The binder covers a mixed surface on a manganese ABC transporter ATPase from Actinomycetes: a loop rich in aromatic and other nonpolar residues, the helix that follows it, and a stretch crowded with arginine and lysine.

The target sequence, which may be one domain of the protein, is: MQLKVKDLHVSLGGREVLTGINLELSEGQLTGLIGPNGAGKTTLMRAILGLVKASSGSVELDGKRPQPGAIGYVPQLSLTEWTYPISVQELVATSFSGQKRRWRRRRAEEWRKVYAALETVELLDYRERPIAELSGGQKQRVVVARALATDPAVLLLDEPFTGLDYPNQDSLATLFSSLVGTGRAILMSSHDLPQAMDVCTDLVMLNRTVRAHGKPEELRDPQPWQETFQVGNDSSLLRVLGVI

The starting design, a 75-residue minibinder, is: METPEEVIYQVNQIFFDYLLSGELEKPEEYMKEMLEIIEKALPVVEWKDEEEKRRVVERLREMVERFRERIEELR

In silico complex, binder last:
Amino acid sequence: MQLKVKDLHVSLGGREVLTGINLELSEGQLTGLIGPNGAGKTTLMRAILGLVKASSGSVELDGKRPQPGAIGYVPQLSLTEWTYPISVQELVATSFSGQKRRWRRRRAEEWRKVYAALETVELLDYRERPIAELSGGQKQRVVVARALATDPAVLLLDEPFTGLDYPNQDSLATLFSSLVGTGRAILMSSHDLPQAMDVCTDLVMLNRTVRAHGKPEELRDPQPWQETFQVGNDSSLLRVLGVI
Amino acid sequence: METPEEVIYQVNQIFFDYLLSGELEKPEEYMKEMLEIIEKALPVVEWKDEEEKRRVVERLREMVERFRERIEELR
């Protein structure tokens, strides 16, 4: 199983945000998408999902256009959404949006998938609880369950650790490692570079185009880091990461 | 034909479609669609009893109010 992004270009408001993106995601990979603010990380995820129209290029899953539900998405949600009166199972069920359905048959199948997704994130017993009653770590796991409900081959996670304490980050990282171990691929954006280097199997450096892609231990040349993050030869960032 | 659960499901779908759009689209169109679904569904919902109707109507009102508050926060 492999997702391929081929020569992808995206323009927003007359401005080219992504230029010539070539990227491959394979099962078993937890890929960290790193880069500065404004690098195009969220735009790339939305273009892969088809939520943003590319100017040119393509996205293929196993050589074909991705089918609905083949790519799960965990967006970066604000705390305002957590006051909305919705239960855990109802939030997960929103993953089946945007399709006309045959009521009785597809709803039963959808609920079975909702419960399976909640079991995967170990929140099945919480399925009837209002979201507002959950801890921040539990809330994030519910959003992950929502992305899993369609049984996707690929997960796109937009800043999934933001706002979590270290124990919840570690717990969530363990979950992601387990999910790729069952034949999925994950693309995870992050601003926490040491954590991304520790958790991810490989890294993609993005600043409008792919500057480098490789395993953390292989990314020792300072130049791609300097180009991506626009830092000099004697950067404190590069010293902290152990690149220099 | 309509159940309370289906009305809640449809309202939730509209709210999350707006959130997933990145909140850059016209929120008024999403709110209009949400209100139309509620208006068309309430007369034809098969209620178990008056208590269920009261609970669901109140919950739908809260959903609309939370969305309205979200729209005003973005202004």

Initially, binder helix 1 runs across this surface, with E6 paired to target R107, N12 and F15 at target Y84, F16 against target I86, L91 and T94, and L20 against target Y73 and P75. Binder helix 3 follows the target loop, and its R59 pairs with target E90. Each mutant carries substitutions in the working design, the best binder up to that point. All structures and binding effects are model predictions, and experiments might show something different.

## Mutant 1: positions 10 and 59

Q10->E with R59->E is predicted to impair binding severely. Binder Q10 has no lasting partner, but R59 forms a salt bridge with target E90 and a hydrogen bond to the backbone of target P85. The mutant cannot be placed reliably on the target. Repulsion between the new E59 and target E90 is a plausible cause, although the two substitutions are not separated.

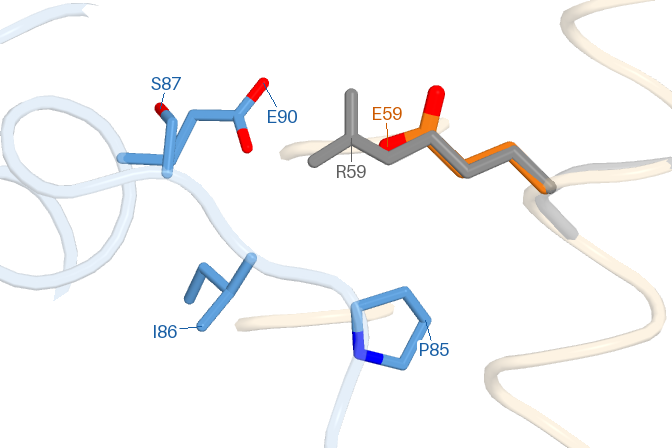
R59->E laid onto the earlier pose, with the old side chain gray, the new one orange, and target P85, I86, S87 and E90 blue. The close-ups each come from a single predicted structure, whose polar contacts are dashed; some don't hold up in repeat predictions, and the text doesn't count them.

## Mutant 2: positions 6, 22 and 23

The predicted effect of E6->A, G22->Y and E23->T is strongly negative, and no dependable binding mode emerges. Alanine cannot keep the salt bridge from binder E6 to target R107. In the binder loop, G22 only grazes target R46 and E23 has no regular partner. Either the lost charge pair or a loop strained by replacing flexible glycine could contribute.

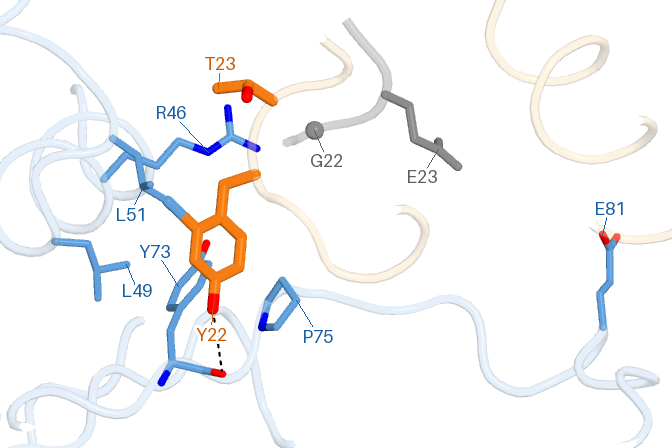
G22->Y and E23->T, shown with target R46, L49, L51, Y73, P75 and E81.

## Mutant 3: positions 11 and 23

The mutant carrying V11->Y and E23->N underperforms in silico. Binder V11, in helix 1, merely brushes target Y84, and E23 makes no sustained contact. With the mutant's placement uncertain, these sparse contacts do not explain the decline.

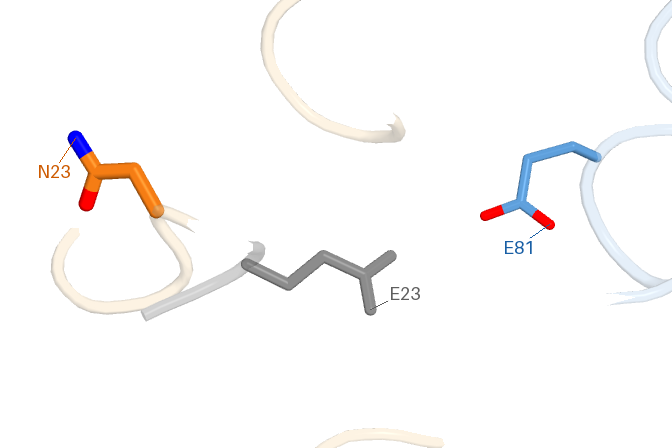
E23->N superimposed on the earlier pose, near target E81.

## Mutant 4: position 74

L74->S is predicted to improve binding and enters the working design. Neither leucine nor serine engages the target steadily from this end of helix 3, and elsewhere binder R70 loses its hydrogen bond to target S78. The contacts leave the gain unexplained.

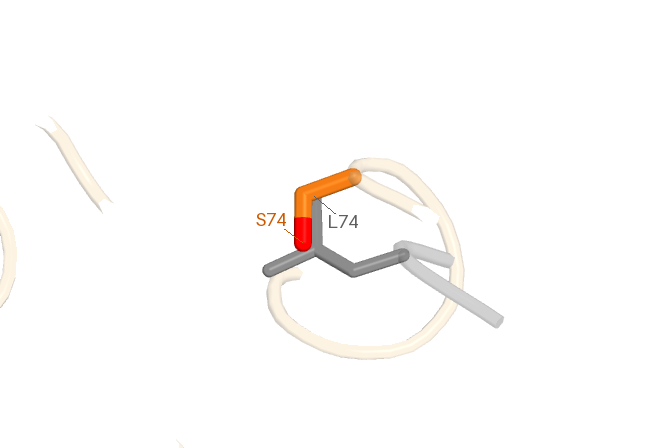
L74->S, with no target residue close enough to be drawn.

## Mutant 5: positions 13 and 63

Together, Q13->E and M63->R are predicted to diminish binding sharply. Binder Q13 lies against target T94 and S97 and hydrogen-bonds to the latter's backbone, while M63 rests on target Y84 and P85. The mutant has no convincing bound arrangement. Glutamate lacks glutamine's hydrogen-bond donor and is costly to bury, but the arginine may equally be responsible.

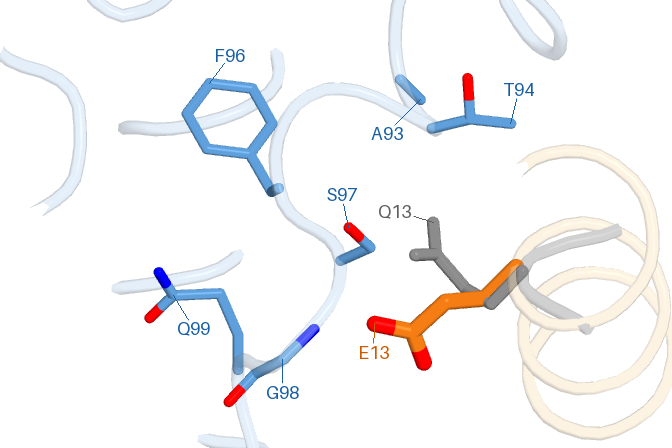
Q13->E laid onto the earlier pose, among target A93, T94, F96 and S97.

## Mutant 6: position 20

The predicted effect of L20->I is neutral, so leucine stays. Leucine touches target Y73 and P75, whereas isoleucine retains only Y73. This end of helix 1 appears to tolerate a small change in hydrophobic shape.

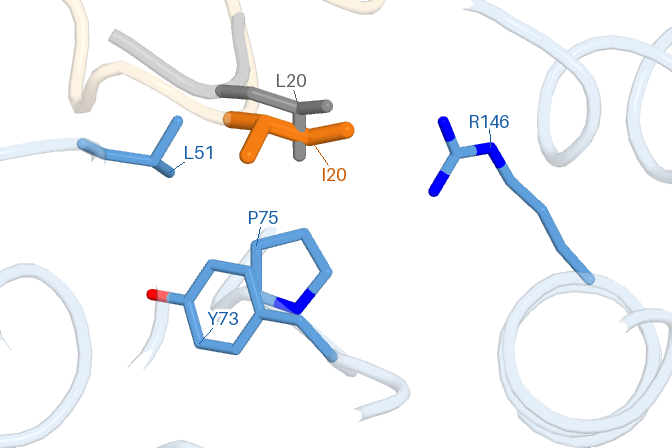
L20->I with target L51, Y73, P75 and R146.

## Mutant 7: positions 12, 16 and 22

Combining N12->Q, F16->R and G22->A is predicted to impair binding greatly, leaving the binder's position unresolved. Beforehand, binder N12 hydrogen-bonds to target Y84 and touches I86, binder F16 sits on target L91 and T94, and binder G22 skims target R46. A charge in the largely nonpolar site of F16 is a likely liability, though the longer amide or altered loop could also matter.

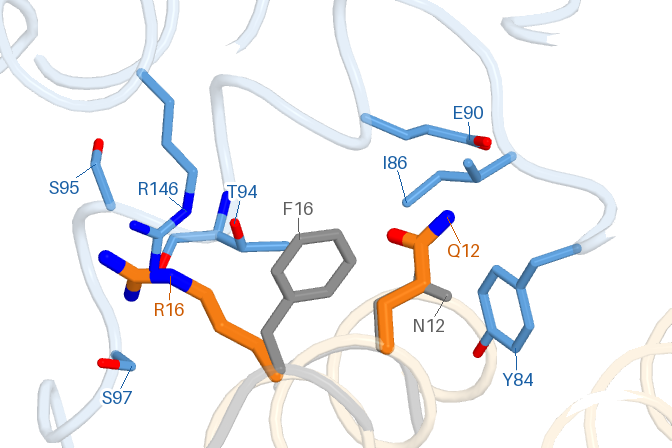
F16->R and N12->Q overlaid on the earlier pose, with target Y84, I86, E90, T94 and R146.

## Mutant 8: positions 9, 10 and 63

With Y9->H, Q10->R and M63->K, the mutant outperforms the working design in silico, and all three are carried forward. Binder H9 keeps the tyrosine's contact with target A93 and reaches W103, but lacks its hydrogen bond to the target F96 backbone. Binder R10 has no steady partner, where Q10 grazed target R102. Binder K63 lies along target Y84 and P85 as methionine did, and adds a hydrogen bond to the P85 backbone.

The binder also shifts: its E2 meets target K100, its R66 meets target P85, and its R59 releases the P85 backbone. Lysine's nonpolar stem and donor tip plausibly suit this loop, but no single substitution can take the credit.

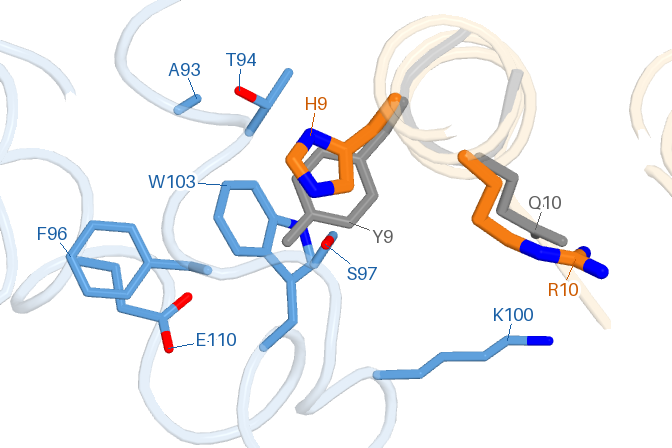
Y9->H and Q10->R with target A93, T94, F96, K100 and W103.

## Mutant 9: position 25

E25->D is predicted to leave binding essentially unchanged and is not retained. Glutamate in this binder loop only just reaches target R46, and the shorter aspartate has no regular contact. Binder E2 also leaves target K100, suggesting that neither contact matters much.

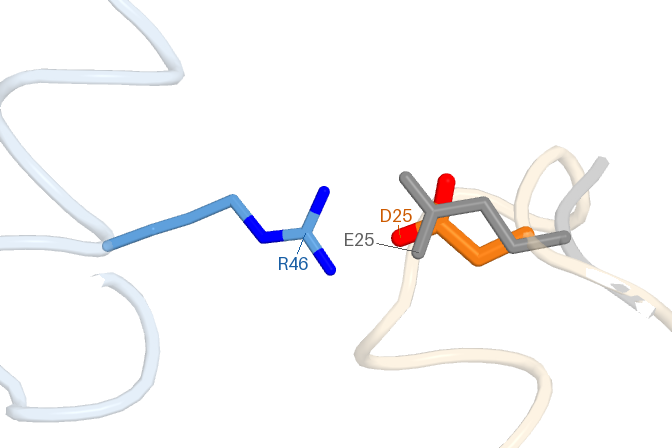
E25->D with target R46.

## Mutant 10: position 63

For K63->R, the predicted effect is strongly negative. Arginine preserves the contacts with target Y84 and P85, including the backbone hydrogen bond. However, the binder moves, parting its E2 from target K100 and its H9 from target W103. The broad guanidinium group may fit only at the expense of helix 1, where the slimmer methionine and lysine are accommodated. This could also bear on mutant 5.

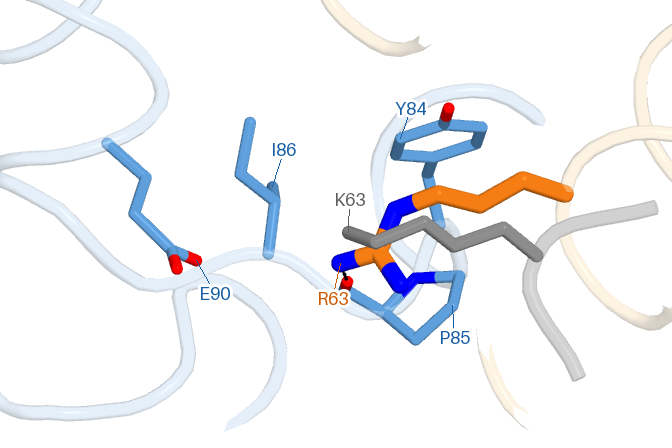
K63->R with target Y84, P85, I86 and E90.

## Mutant 11: positions 6 and 62

E6->R with E62->L is predicted to boost binding, and both join the working design. Binder E6 touches target W103 and by now pairs with R104. Arginine gives up that salt bridge, but lies against target K100 and W103 and hydrogen-bonds to the G98 backbone. Binder L62 keeps the glutamate's contact with target P85, perhaps matching its nonpolar ring better.

Meanwhile, binder E5 gains contact with target W103, a salt bridge to R107 and a hydrogen bond to W111. This network may outweigh the contacts lost from binder E2 to target K100 and from binder R66 to target Y84. Each substitution's share is unknown.

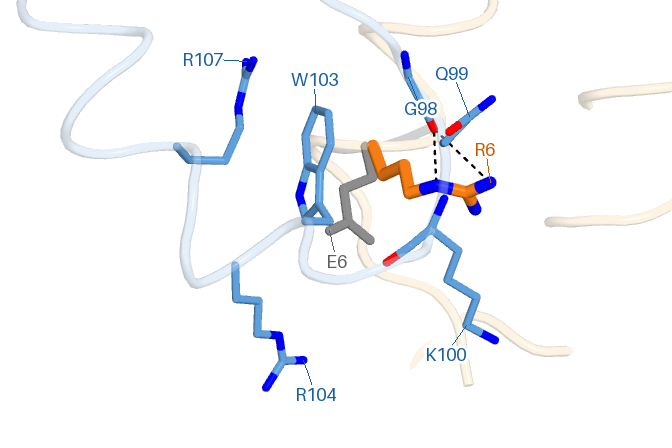
E6->R with target G98, K100, W103, R104 and R107.

## Mutant 12: position 15

The F15->W mutant underperforms by a wide margin in silico. Binder F15 nestles against target W82 and Y84, and with tryptophan no reliable complex is obtained. Since both side chains are aromatic, the larger ring system probably fits this space poorly.

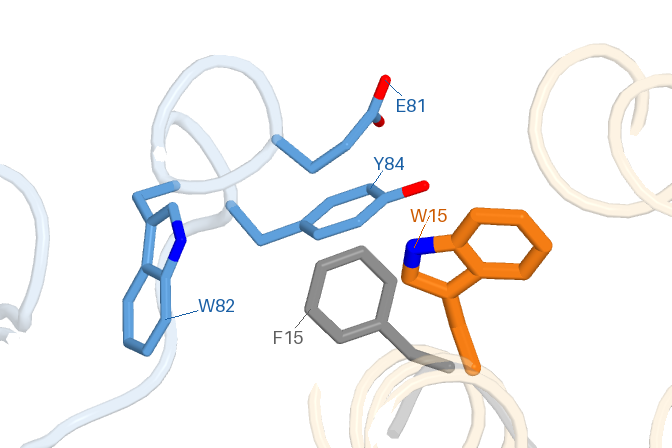
F15->W with target E81, W82 and Y84.

## Mutant 13: positions 9, 15 and 20

H9->Y, F15->Y and L20->Y are together predicted to diminish binding substantially. Binder Y9 keeps target W103 but loses A93 and the F96 backbone hydrogen bond that histidine now makes. Binder Y15 keeps target Y84 but loses W82, while binder Y20 adds target R146 to Y73 and P75.

The binder repositions, bringing its Q13 against target S97 and its F16 against target Y84 and I86, while its E5 loses target W103, R107 and W111. Added bulk may displace helix 1, but no one tyrosine can be blamed, and Y9 is tolerated in the starting design.

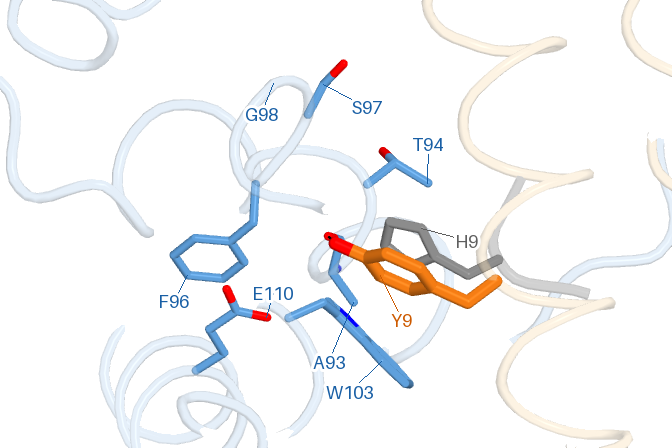
H9->Y with target A93, T94, F96 and W103.

## Mutant 14: positions 1, 59 and 62

M1->D, R59->S and L62->K have a large negative predicted effect and yield no trustworthy placement. In the working design, the M1 backbone hydrogen-bonds to target K100, R59 pairs with target E90, and L62 covers target P85. Losing the R59 salt bridge is a suspect shared with mutant 1, though neither mutant isolates it.

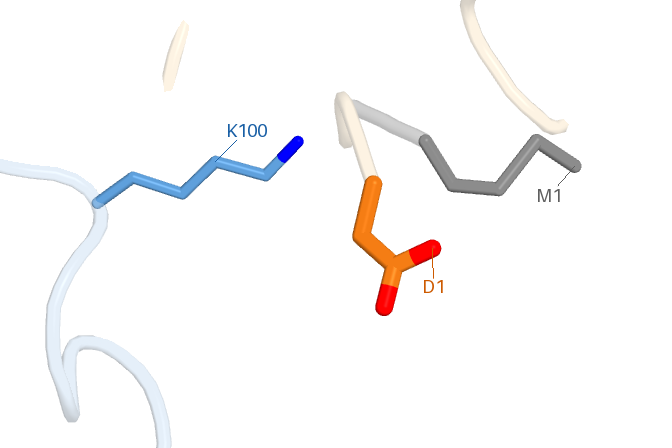
M1->D superimposed on the earlier pose, beside target K100.

## Mutant 15: positions 15 and 16

F15->S with F16->K is predicted to impair binding drastically. Binder F15 contacts target W82 and Y84, and binder F16 now contacts target L91 and R146. Without these rings, the bound arrangement is undefined. Serine probably leaves a gap, while lysine would bring positive charge toward a leucine and an arginine.

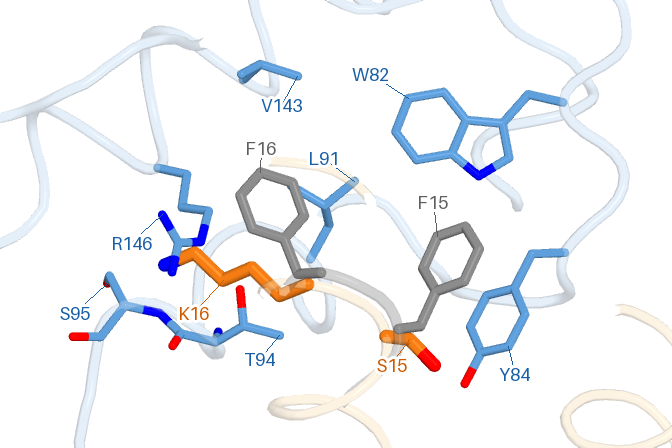
F16->K and F15->S laid onto the earlier pose, with target W82, Y84, L91, V143 and R146.

## Mutant 16: position 12

N12->Y alone is predicted to diminish binding steeply. Binder N12 hydrogen-bonds to target Y84 while tucked against I86, and the tyrosine mutant has no credible placement. The site seems to need a compact polar group, a reading consistent with the glutamine in mutant 7.

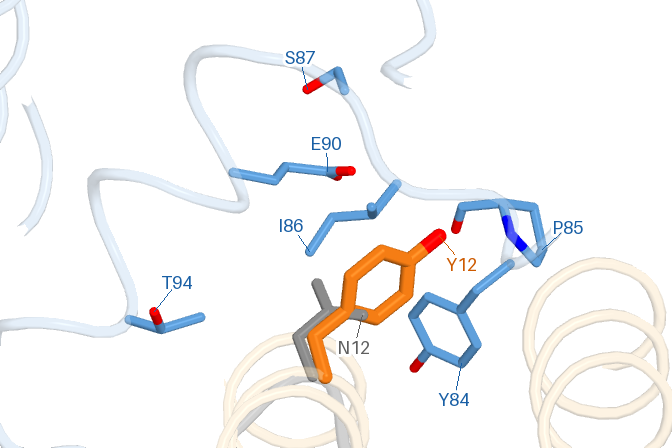
N12->Y overlaid on the earlier pose, with target Y84, P85, I86, E90 and T94.

## Mutant 17: position 9

With H9->E, the binder greatly underperforms in silico. Histidine touches target A93 and W103 and hydrogen-bonds to the F96 backbone. Glutamate trades these for salt bridges with target R101 and R107. Binder Q13 and R66 gain contact with target S97 and Y84, respectively, but binder E5 loses target W103, R107 and W111. The two glutamates may compete for target R107, so that new salt bridges displace a more useful network.

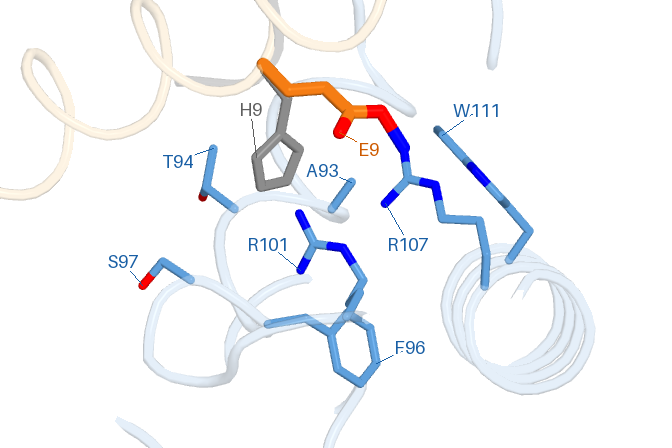
H9->E with target A93, F96, R101, R107 and W111.

## The final design and the target's preferences

Mutant 11 is the best design overall, carrying E6->R, Y9->H, Q10->R, E62->L, M63->K and L74->S. It far outperforms the starting design in silico, and its interface is predicted with confidence.

Its sequence is: METPERVIHRVNQIFFDYLLSGELEKPEEYMKEMLEIIEKALPVVEWKDEEEKRRVVERLRLKVERFRERIEESR

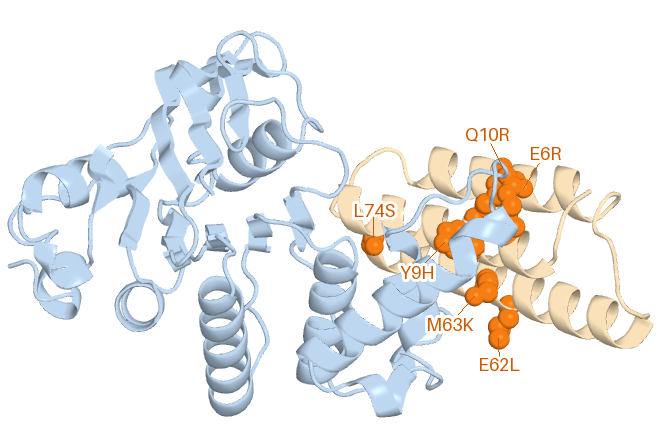
The whole final complex, with the target pale blue, the binder pale orange, and side chains that differ from the start as orange spheres.

The predictions favor a closely fitted core on binder helix 1: a small amide at 12 for target Y84, glutamine at 13 for the target backbone at T94 and F96, and phenylalanines at 15 and 16 for target W82, Y84, L91 and R146. Either leucine or isoleucine serves at binder position 20. Toward the basic stretch, they favor binder E5, R6 and H9, which gather around target W103 and add polar bonds nearby. On helix 3, they favor arginine at 59 opposite target E90, with leucine at 62 and lysine at 63 over target P85, although several of these preferences rest on combined substitutions.

The clearest choices to avoid, each predicted to impair binding on its own, are tyrosine at binder position 12, tryptophan at 15, arginine at 63 and glutamate at 9. Even beside the target's many positive charges, the predictions favor close fit and backbone hydrogen bonds over simply adding acidic residues.